Side-chain swaps in a nanobody directed at FabG5

A small alanine near the end of a helix lay at the heart of the site studied here, on the bacterial protein FabG5. Glutamines, a glutamate and a serine surrounded it, with a neighbouring strand offering valine and phenylalanine. All structures were computer models, and every effect on binding was predicted from them rather than measured.

Target sequence: MDFGIQGKVALVTASTRGLGRGCAEQLASEHCKLAICSRNPTEATQVARELSQKTGTQVVGFGADMGNAEEINRLIQEVQASLGDPDILVTNAGGPPPGTFATTPLDAYEKALGLNLMSAVHLIHGLTPAMVSKGWGRIIAITSISVKQPIGNLLLSNMARTGLTGFLKTIATELAPSGITVNALLPGTHRTSRIDQLAQHRADQENRPVAEIIQEMKDANPCKTIGDPLDFGAAAVFLASVQARYITGQNLLIDGGNYRGLI

Starting nanobody sequence: QVQLVETGGGLVQAGGSLRLSCAASGNIFSILRAGWFRQAPGKQRELVAAIDSDGDTNYADSVKGRFTISRDNTKGSVYLQMNSLKPEDTAVYYCAALIRYPGRTPRIYWGRGTQVTVSS

A model of the two together, with the target as the first chain:
Amino acid sequence: MDFGIQGKVALVTASTRGLGRGCAEQLASEHCKLAICSRNPTEATQVARELSQKTGTQVVGFGADMGNAEEINRLIQEVQASLGDPDILVTNAGGPPPGTFATTPLDAYEKALGLNLMSAVHLIHGLTPAMVSKGWGRIIAITSISVKQPIGNLLLSNMARTGLTGFLKTIATELAPSGITVNALLPGTHRTSRIDQLAQHRADQENRPVAEIIQEMKDANPCKTIGDPLDFGAAAVFLASVQARYITGQNLLIDGGNYRGLI
Amino acid sequence: QVQLVETGGGLVQAGGSLRLSCAASGNIFSILRAGWFRQAPGKQRELVAAIDSDGDTNYADSVKGRFTISRDNTKGSVYLQMNSLKPEDTAVYYCAALIRYPGRTPRIYWGRGTQVTVSS
């Protein structure tokens, strides 16, 4: 099946590892011209080279802190200069620290809003004028199952990403007449290097084989597995496709069936 | 080491013309894509024009028909011809380019900027 996005310019933020990297890799495999970023410009350049070699597509890496509006504006300009105006935006940022109401200092709330809400707002505001002018665009936000089913001990993430969800739904309606779709992907647990590190750490602490820890993570959801970042990226590719033109304002769970609500 | 240097800025009367140049200093390289940006006082920096390796161009609506971007791959230079200048074009103009050294990964470089002032 031809998803019709070859030669489109795509920006995936926070994309040198984990789910952002899974999305980046799958978009590059569809031969999008791809911009990736992380806080570490050297790492971003290295990962861009790896993805370009693997897929045979143009991939350029940038340094940018998603918690910093000026760096986001510079990122947009550097992508414009390097690849042109993005047609496809996948927003992603690292999570805020865990915590409860009792343990969270007041200054942490604004930081979490900056990182996990305003980062996407700045990117979308900066990139949508060109999408409107073209009459075509795809905006995909990586959020979390937590916006439908809050996760304990993740107060800051629950707050910021739920706020983002309201923004995305609102603009989806407003941007639709311009040929722009706006959707979110809501991951549960996926196999990333961070999950492997946490599993190994727990295995060492409990004096157990790491394979047993991984099996417990698999058993914790109805599908009895851990999500694959490349499969997650394939969902992002579909939402970016020409075929997804009638899908907007949606929140797609990719969580192994963990969400317990009917809708 | 690649450095971008902008030249050609200055003071000009409305309706006049200026030609900005952006030159990479240093050794052998290729320019994969380049652009001119501008920043007026109190405003956010914005794209003015861009040109890729195939010669395809892109312009901001505010400058279409008045500005022309071009490149000289032999000299490693990028130019912005600015005609019919208006006071609203007053800004610091910056060059940015995606440049590859042989055997290295391409990287973005910025110039330091050149002032363009258009008097009424």

Numbering is sequential along each chain, not by an antibody scheme. In the starting model, the nanobody's framework residues F37, R45, L47 and W110 lay along the target helix around Q77, E78, Q80 and A81. Binder R33, in CDR1, met the end of that helix, while L98 and I108, in CDR3, reached both the helix and the strand. Each variant was made from, and compared with, the best design so far, called the reference.

1. I108K was predicted to render the binder far less sticky toward the target. Binder I108 had rested against target F62 and the side chain of E78, and with lysine there the complex could not be modelled with confidence. A positive charge beside a glutamate might seem attractive, but the position apparently called for compact nonpolar bulk, which a long, flexible, charged side chain supplies poorly. The starting design remained the reference.

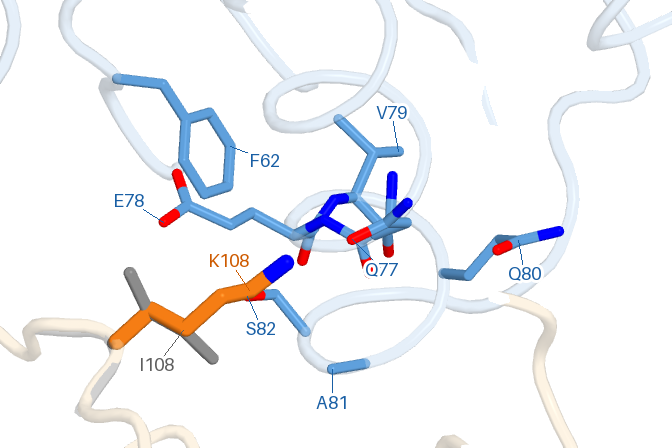
I108K overlaid on the earlier pose near target F62, E78 and A81, with the old side chain gray, the new one orange and target residues blue. Here and below, any dashes link polar atoms that lie close in one sampled model; some don't hold up in repeat predictions, and the text doesn't count them.

2. With L98T/T105P in place, predicted binding fell sharply. In CDR3, L98 had lain against target V60 and S82, and T105 against target T45; the variant had no reliable binding pose. Threonine is shorter and more polar than leucine and may have left V60 uncovered, while proline restricts the loop backbone. The two effects could not be separated, and neither swap was kept.

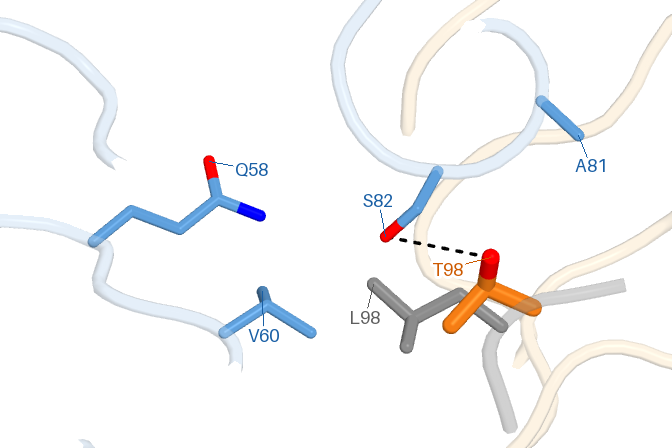
L98T beside target Q58, V60, A81 and S82.

3. In the I108A variant, the modelled interaction with the target was greatly weakened. No dependable pose replaced the one in which isoleucine touched target F62 and E78. Alanine introduces no charge, so the result suggested that losing nonpolar bulk at binder position 108 was damaging in itself. Isoleucine was retained.

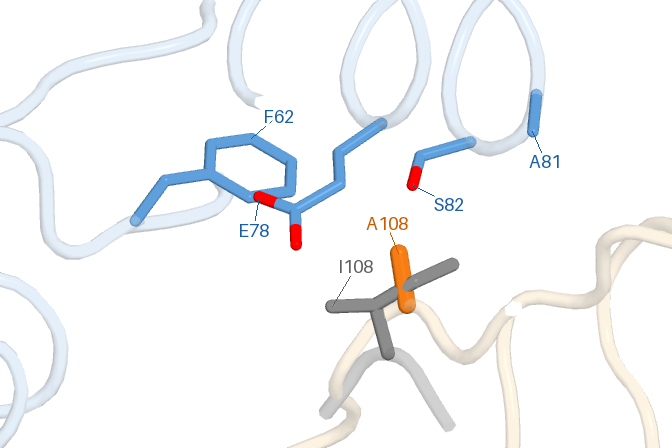
I108A near target F62, E78, A81 and S82.

4. L98F was classed by the prediction as affinity-enhancing. Phenylalanine met the same target residues as leucine, V60 and S82, and its broad, rigid ring plausibly covered the space between strand and helix more fully. Contacts also shifted elsewhere: binder N58 gained a hydrogen bond to target D85, binder I108 left target F62 and gained S82, and binder T105 no longer lay against target T45. Some of the benefit may therefore have come from a reseating of the nanobody. This variant became the reference.

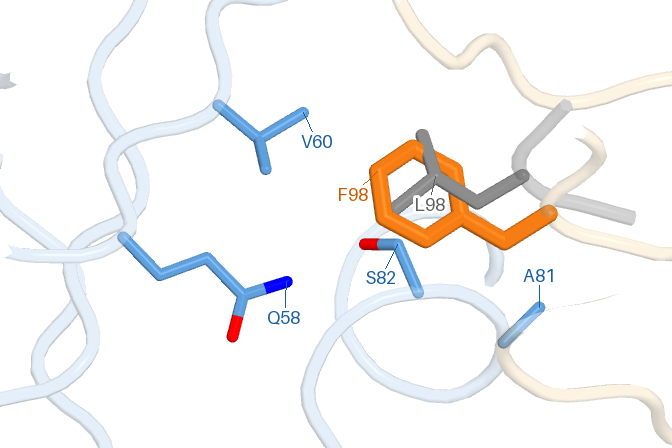
L98F with target V60 and S82, alongside Q58 and A81.

5. F98L/T105I was predicted to weaken the interaction with the target considerably. The restored leucine touched target S82 but not V60, whereas phenylalanine had reached both. Binder T105 had been hydrogen-bonded to target R49 in the reference; isoleucine, which has no hydroxyl, lay against target T45 instead. The loss agreed with the preference for phenylalanine seen in variant 4, although the second swap may have contributed. Both were discarded.

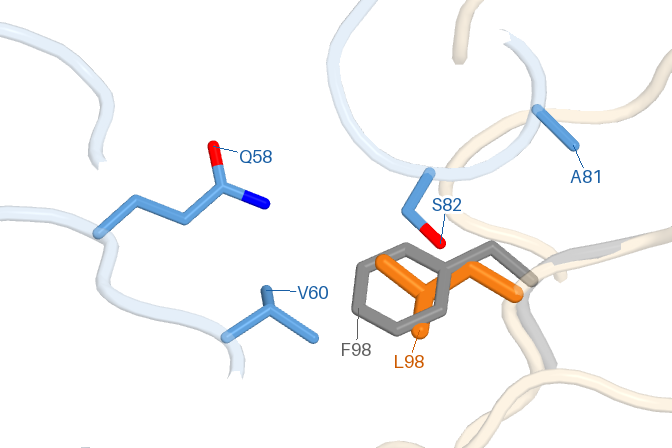
F98L near target Q58, V60, A81 and S82.

6. For A34I/I108L, the computed result was much poorer binding. Binder A34, in CDR1, had only grazed target A81, while I108 had sat against target E78, A81 and S82. The variant could not be placed on the target with confidence. Leucine matches isoleucine in size but branches farther from the backbone, which might have spoiled the fit; equally, a larger residue at 34 might have crowded its surroundings. The reference was unchanged.

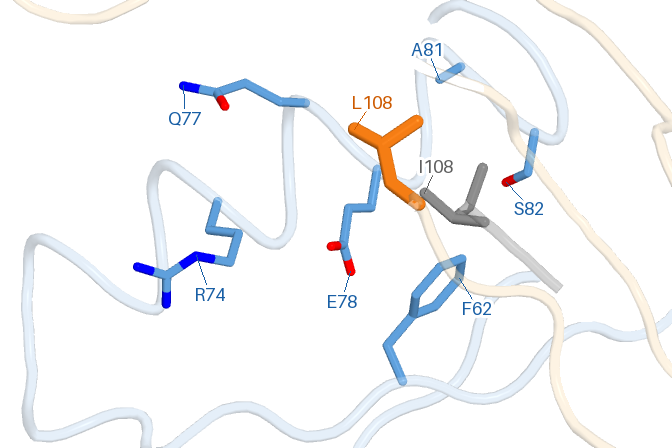
I108L overlaid on the earlier pose near target F62, E78, A81 and S82.

7. R33Y rendered the binder far less sticky toward the target in the prediction. Binder R33 had formed a hydrogen bond to the backbone of target Q80 and stretched along A81, S82 and L83. The last turn of a helix exposes carbonyl oxygens and carries a partial negative charge, which suits a positively charged hydrogen-bond donor. Tyrosine gave no trustworthy pose, presumably because its stiff ring and neutral hydroxyl could not fill that role. Arginine stayed.

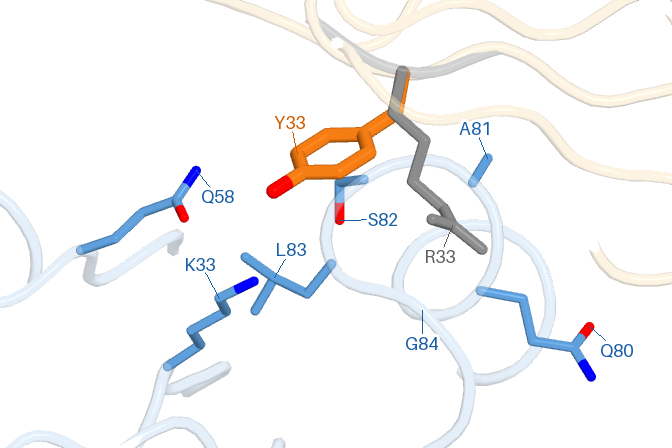
R33Y overlaid on the earlier pose near target Q80, A81, S82, L83 and G84.

8. With R104L in place, predicted binding stayed about level. Neither arginine nor leucine at this CDR3 position made lasting contact with the target. Exchanging a charged side chain for a nonpolar one evidently mattered little away from the interface. With no clear gain, the swap was not carried forward.

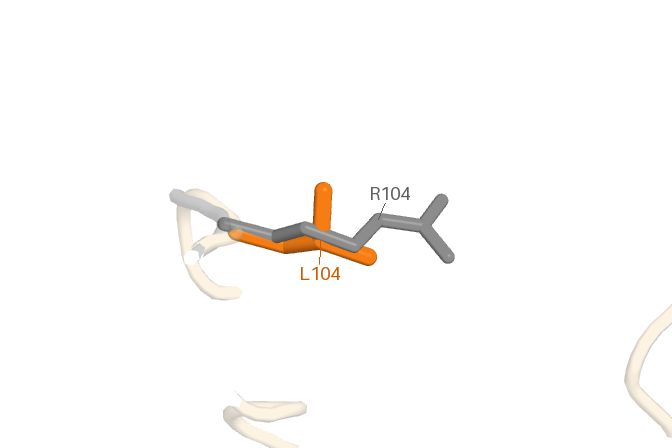
R104L, with no target residue close enough to be drawn.

9. In the F98T/I108S variant, the predicted interaction was severely weakened. Binder F98 had covered target V60 and S82, and binder I108 had covered E78, A81 and S82. With small hydroxyl-bearing residues at both positions, no convincing complex emerged. The pair probably removed too much of the nonpolar surface that CDR3 presented to the helix, though the share of each swap was unknown. Neither was adopted.

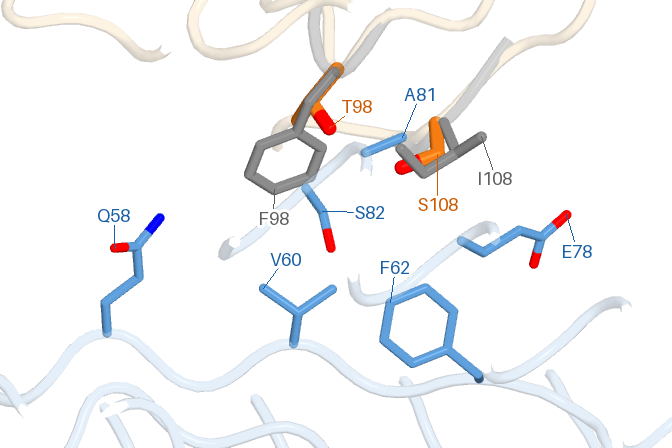
F98T/I108S overlaid on the earlier pose near target V60, F62, E78, A81 and S82.

10. A34F was classed by the prediction as strongly affinity-reducing. The model gave no secure pose, and the marginal contact of binder A34 with target A81 did not explain so large a change. This position commonly points into the core of a nanobody, so a bulky ring may have disturbed CDR1 and the adjacent R33. That reading would also fit variant 6. Alanine was kept.

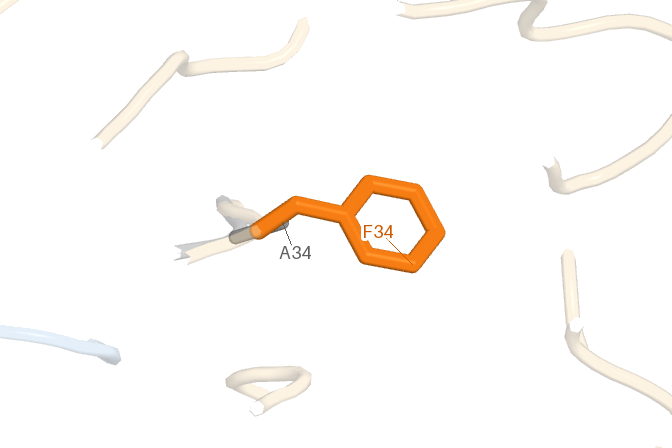
A34F overlaid on the earlier pose, with no target residue close enough to be drawn.

11. R33E/N58D was predicted to weaken the interaction with the target greatly. Binder R33 had been hydrogen-bonded to the backbone of target Q80, and binder N58, in CDR2, to target D85. The swaps put negative charges opposite the helix-end carbonyls and an aspartate, respectively, and the binding pose became uncertain. Repulsion at either place could have been responsible. The reference stood.

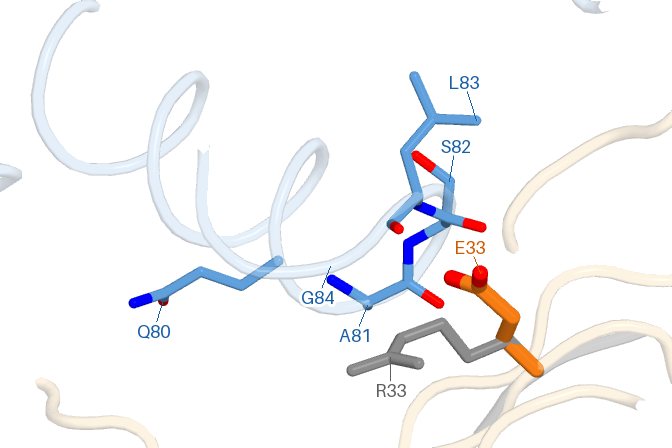
R33E overlaid on the earlier pose near target Q80, A81, S82, L83 and G84.

12. For R33F, the computed result was much poorer binding. Phenylalanine offers ample surface for packing against target A81, S82 and L83, but its side chain cannot donate the hydrogen bond that arginine made to the Q80 backbone. No reliable pose was found. As with tyrosine, bulk alone seemed insufficient at the helix end, and the swap was dropped.

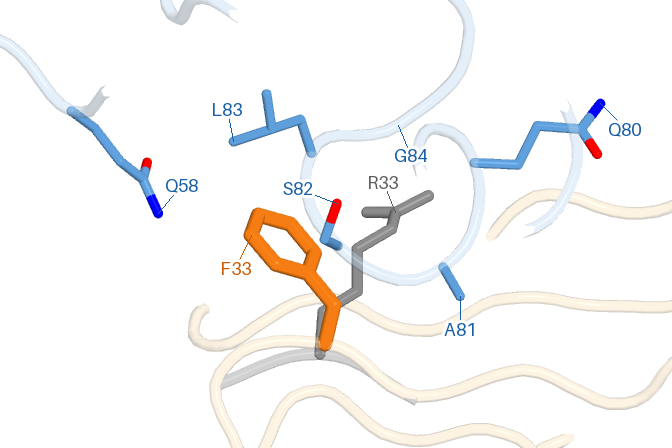
R33F overlaid on the earlier pose near target Q80, A81, S82 and L83.

13. R33H was expected, from its model, to make the binder far less sticky toward the target. Arginine's contacts from target Q80 to L83 again gave way to an uncertain pose. Histidine can donate a hydrogen bond, but it is shorter than arginine and mostly uncharged at neutral pH. Taken together, the ring-bearing replacements suggested that binder position 33 needed reach, flexibility and positive charge in some combination. R33 was retained.

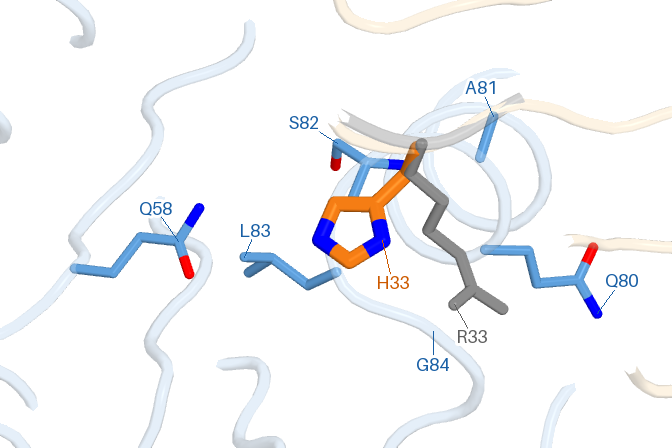
R33H overlaid on the earlier pose beside target Q80, A81, S82, L83 and G84.

14. With F98M in place, predicted binding fell steeply. Methionine preserved the nonpolar character of the binder residue facing target V60 and S82, yet the complex could no longer be modelled confidently. Because leucine had supported a pose in the starting design, an aromatic ring was not strictly required. Shape was the likelier issue, methionine being slender and flexible where leucine and phenylalanine present broader ends. Phenylalanine stayed.

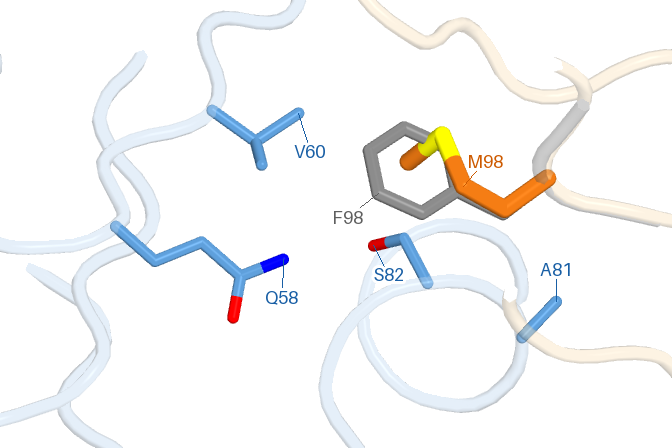
F98M near target Q58, V60, A81 and S82.

15. In the F98W/R107N variant, the modelled interaction was greatly weakened. No dependable pose was obtained. Binder R107 had made no persistent contact with the target, so the loss of the F98 fit against target V60 and S82 was the more obvious suspect, tryptophan perhaps being too large. An effect of R107N on the shape of CDR3 could not be excluded. Both swaps were set aside.

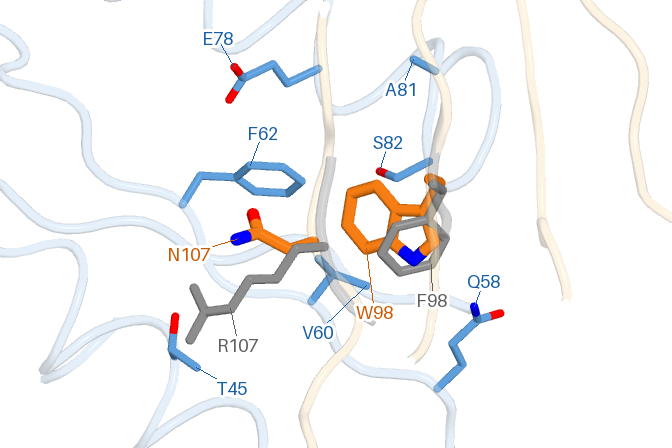
F98W/R107N overlaid on the earlier pose near target T45, V60, F62, E78 and S82.

16. T105P/I108V was classed by the prediction as affinity-enhancing. Binder V108 lay against target E78, A81 and S82, just as isoleucine had, while binder P105 gave up threonine's hydrogen bond to target R49 and made no stable contact. The contacts therefore did not account for the gain. Valine keeps isoleucine's branching next to the backbone and may have fitted more snugly, or proline may have steadied the loop; neither was tested alone. The result did show that the R49 bond was dispensable here and that P105, also present in variant 2, could be accommodated. This variant became the reference.

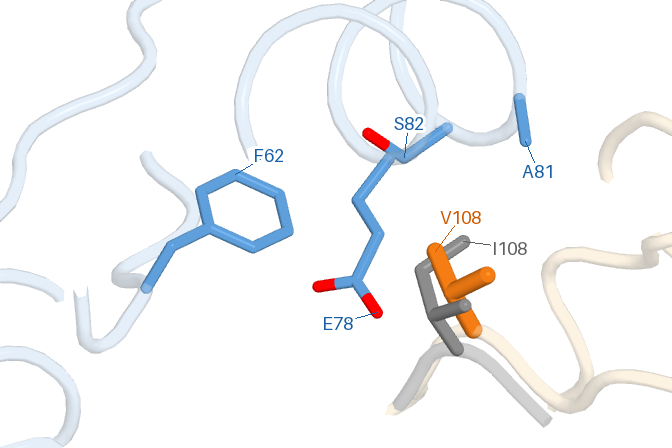
I108V with target F62, E78, A81 and S82.

17. R33G/F98R was predicted to weaken the interaction with the target drastically. Glycine removed the binder side chain that had bonded to the backbone of target Q80 and run along A81 to G84. Arginine at binder position 98 brought a charge to the spot where phenylalanine had covered target V60 and S82. The variant had no credible pose, and either swap might have sufficed for that. Neither was kept.

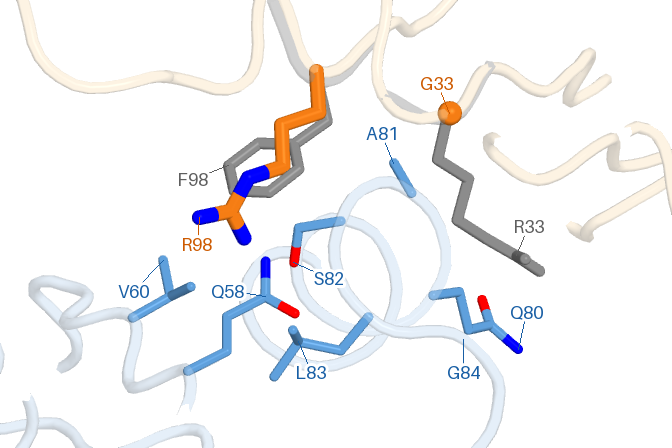
R33G/F98R overlaid on the earlier pose near target V60, Q80, A81, S82 and G84.

The best design overall was variant 16, which carried L98F/T105P/I108V relative to the start. Its interface was modelled with confidence, and its predicted binding was far better than that of the starting nanobody.

Final nanobody sequence: QVQLVETGGGLVQAGGSLRLSCAASGNIFSILRAGWFRQAPGKQRELVAAIDSDGDTNYADSVKGRFTISRDNTKGSVYLQMNSLKPEDTAVYYCAAFIRYPGRPPRVYWGRGTQVTVSS

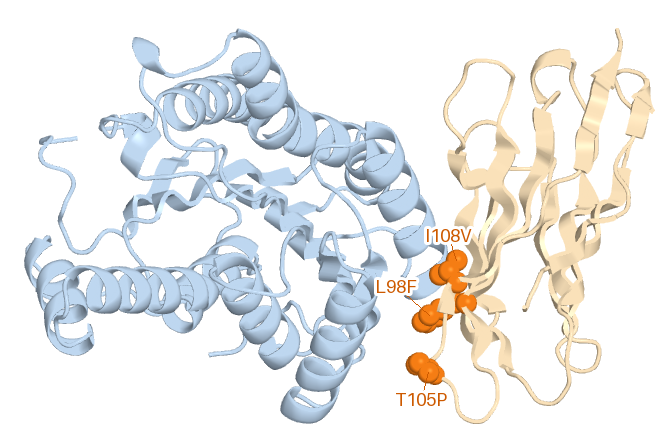
The whole final complex, with the target pale blue, the binder pale orange and the side chains that differ from the start shown as orange spheres.

The predictions favored a binder that covered the target helix from Q77 to its end, with positions 33, 98 and 108 each closely matched to its surroundings. At binder position 33 they favored arginine, hydrogen-bonded to the backbone of target Q80. At 98 they favored phenylalanine across target V60 and S82, with leucine a poorer alternative. At 108 they favored a beta-branched nonpolar residue against target E78, A81 and S82, either isoleucine or, in combination with P105, valine. Binder F37, R45, L47 and W110 completed the interface, with R45 hydrogen-bonded to target Q77 and W110 to target E78, but these were never varied. Binder position 104 tolerated leucine without benefit. The predictions argued against replacing R33, enlarging A34, putting methionine at 98, or putting lysine or alanine at 108. Polar, charged or oversized residues at 98 also fared badly, though only ever alongside a second swap.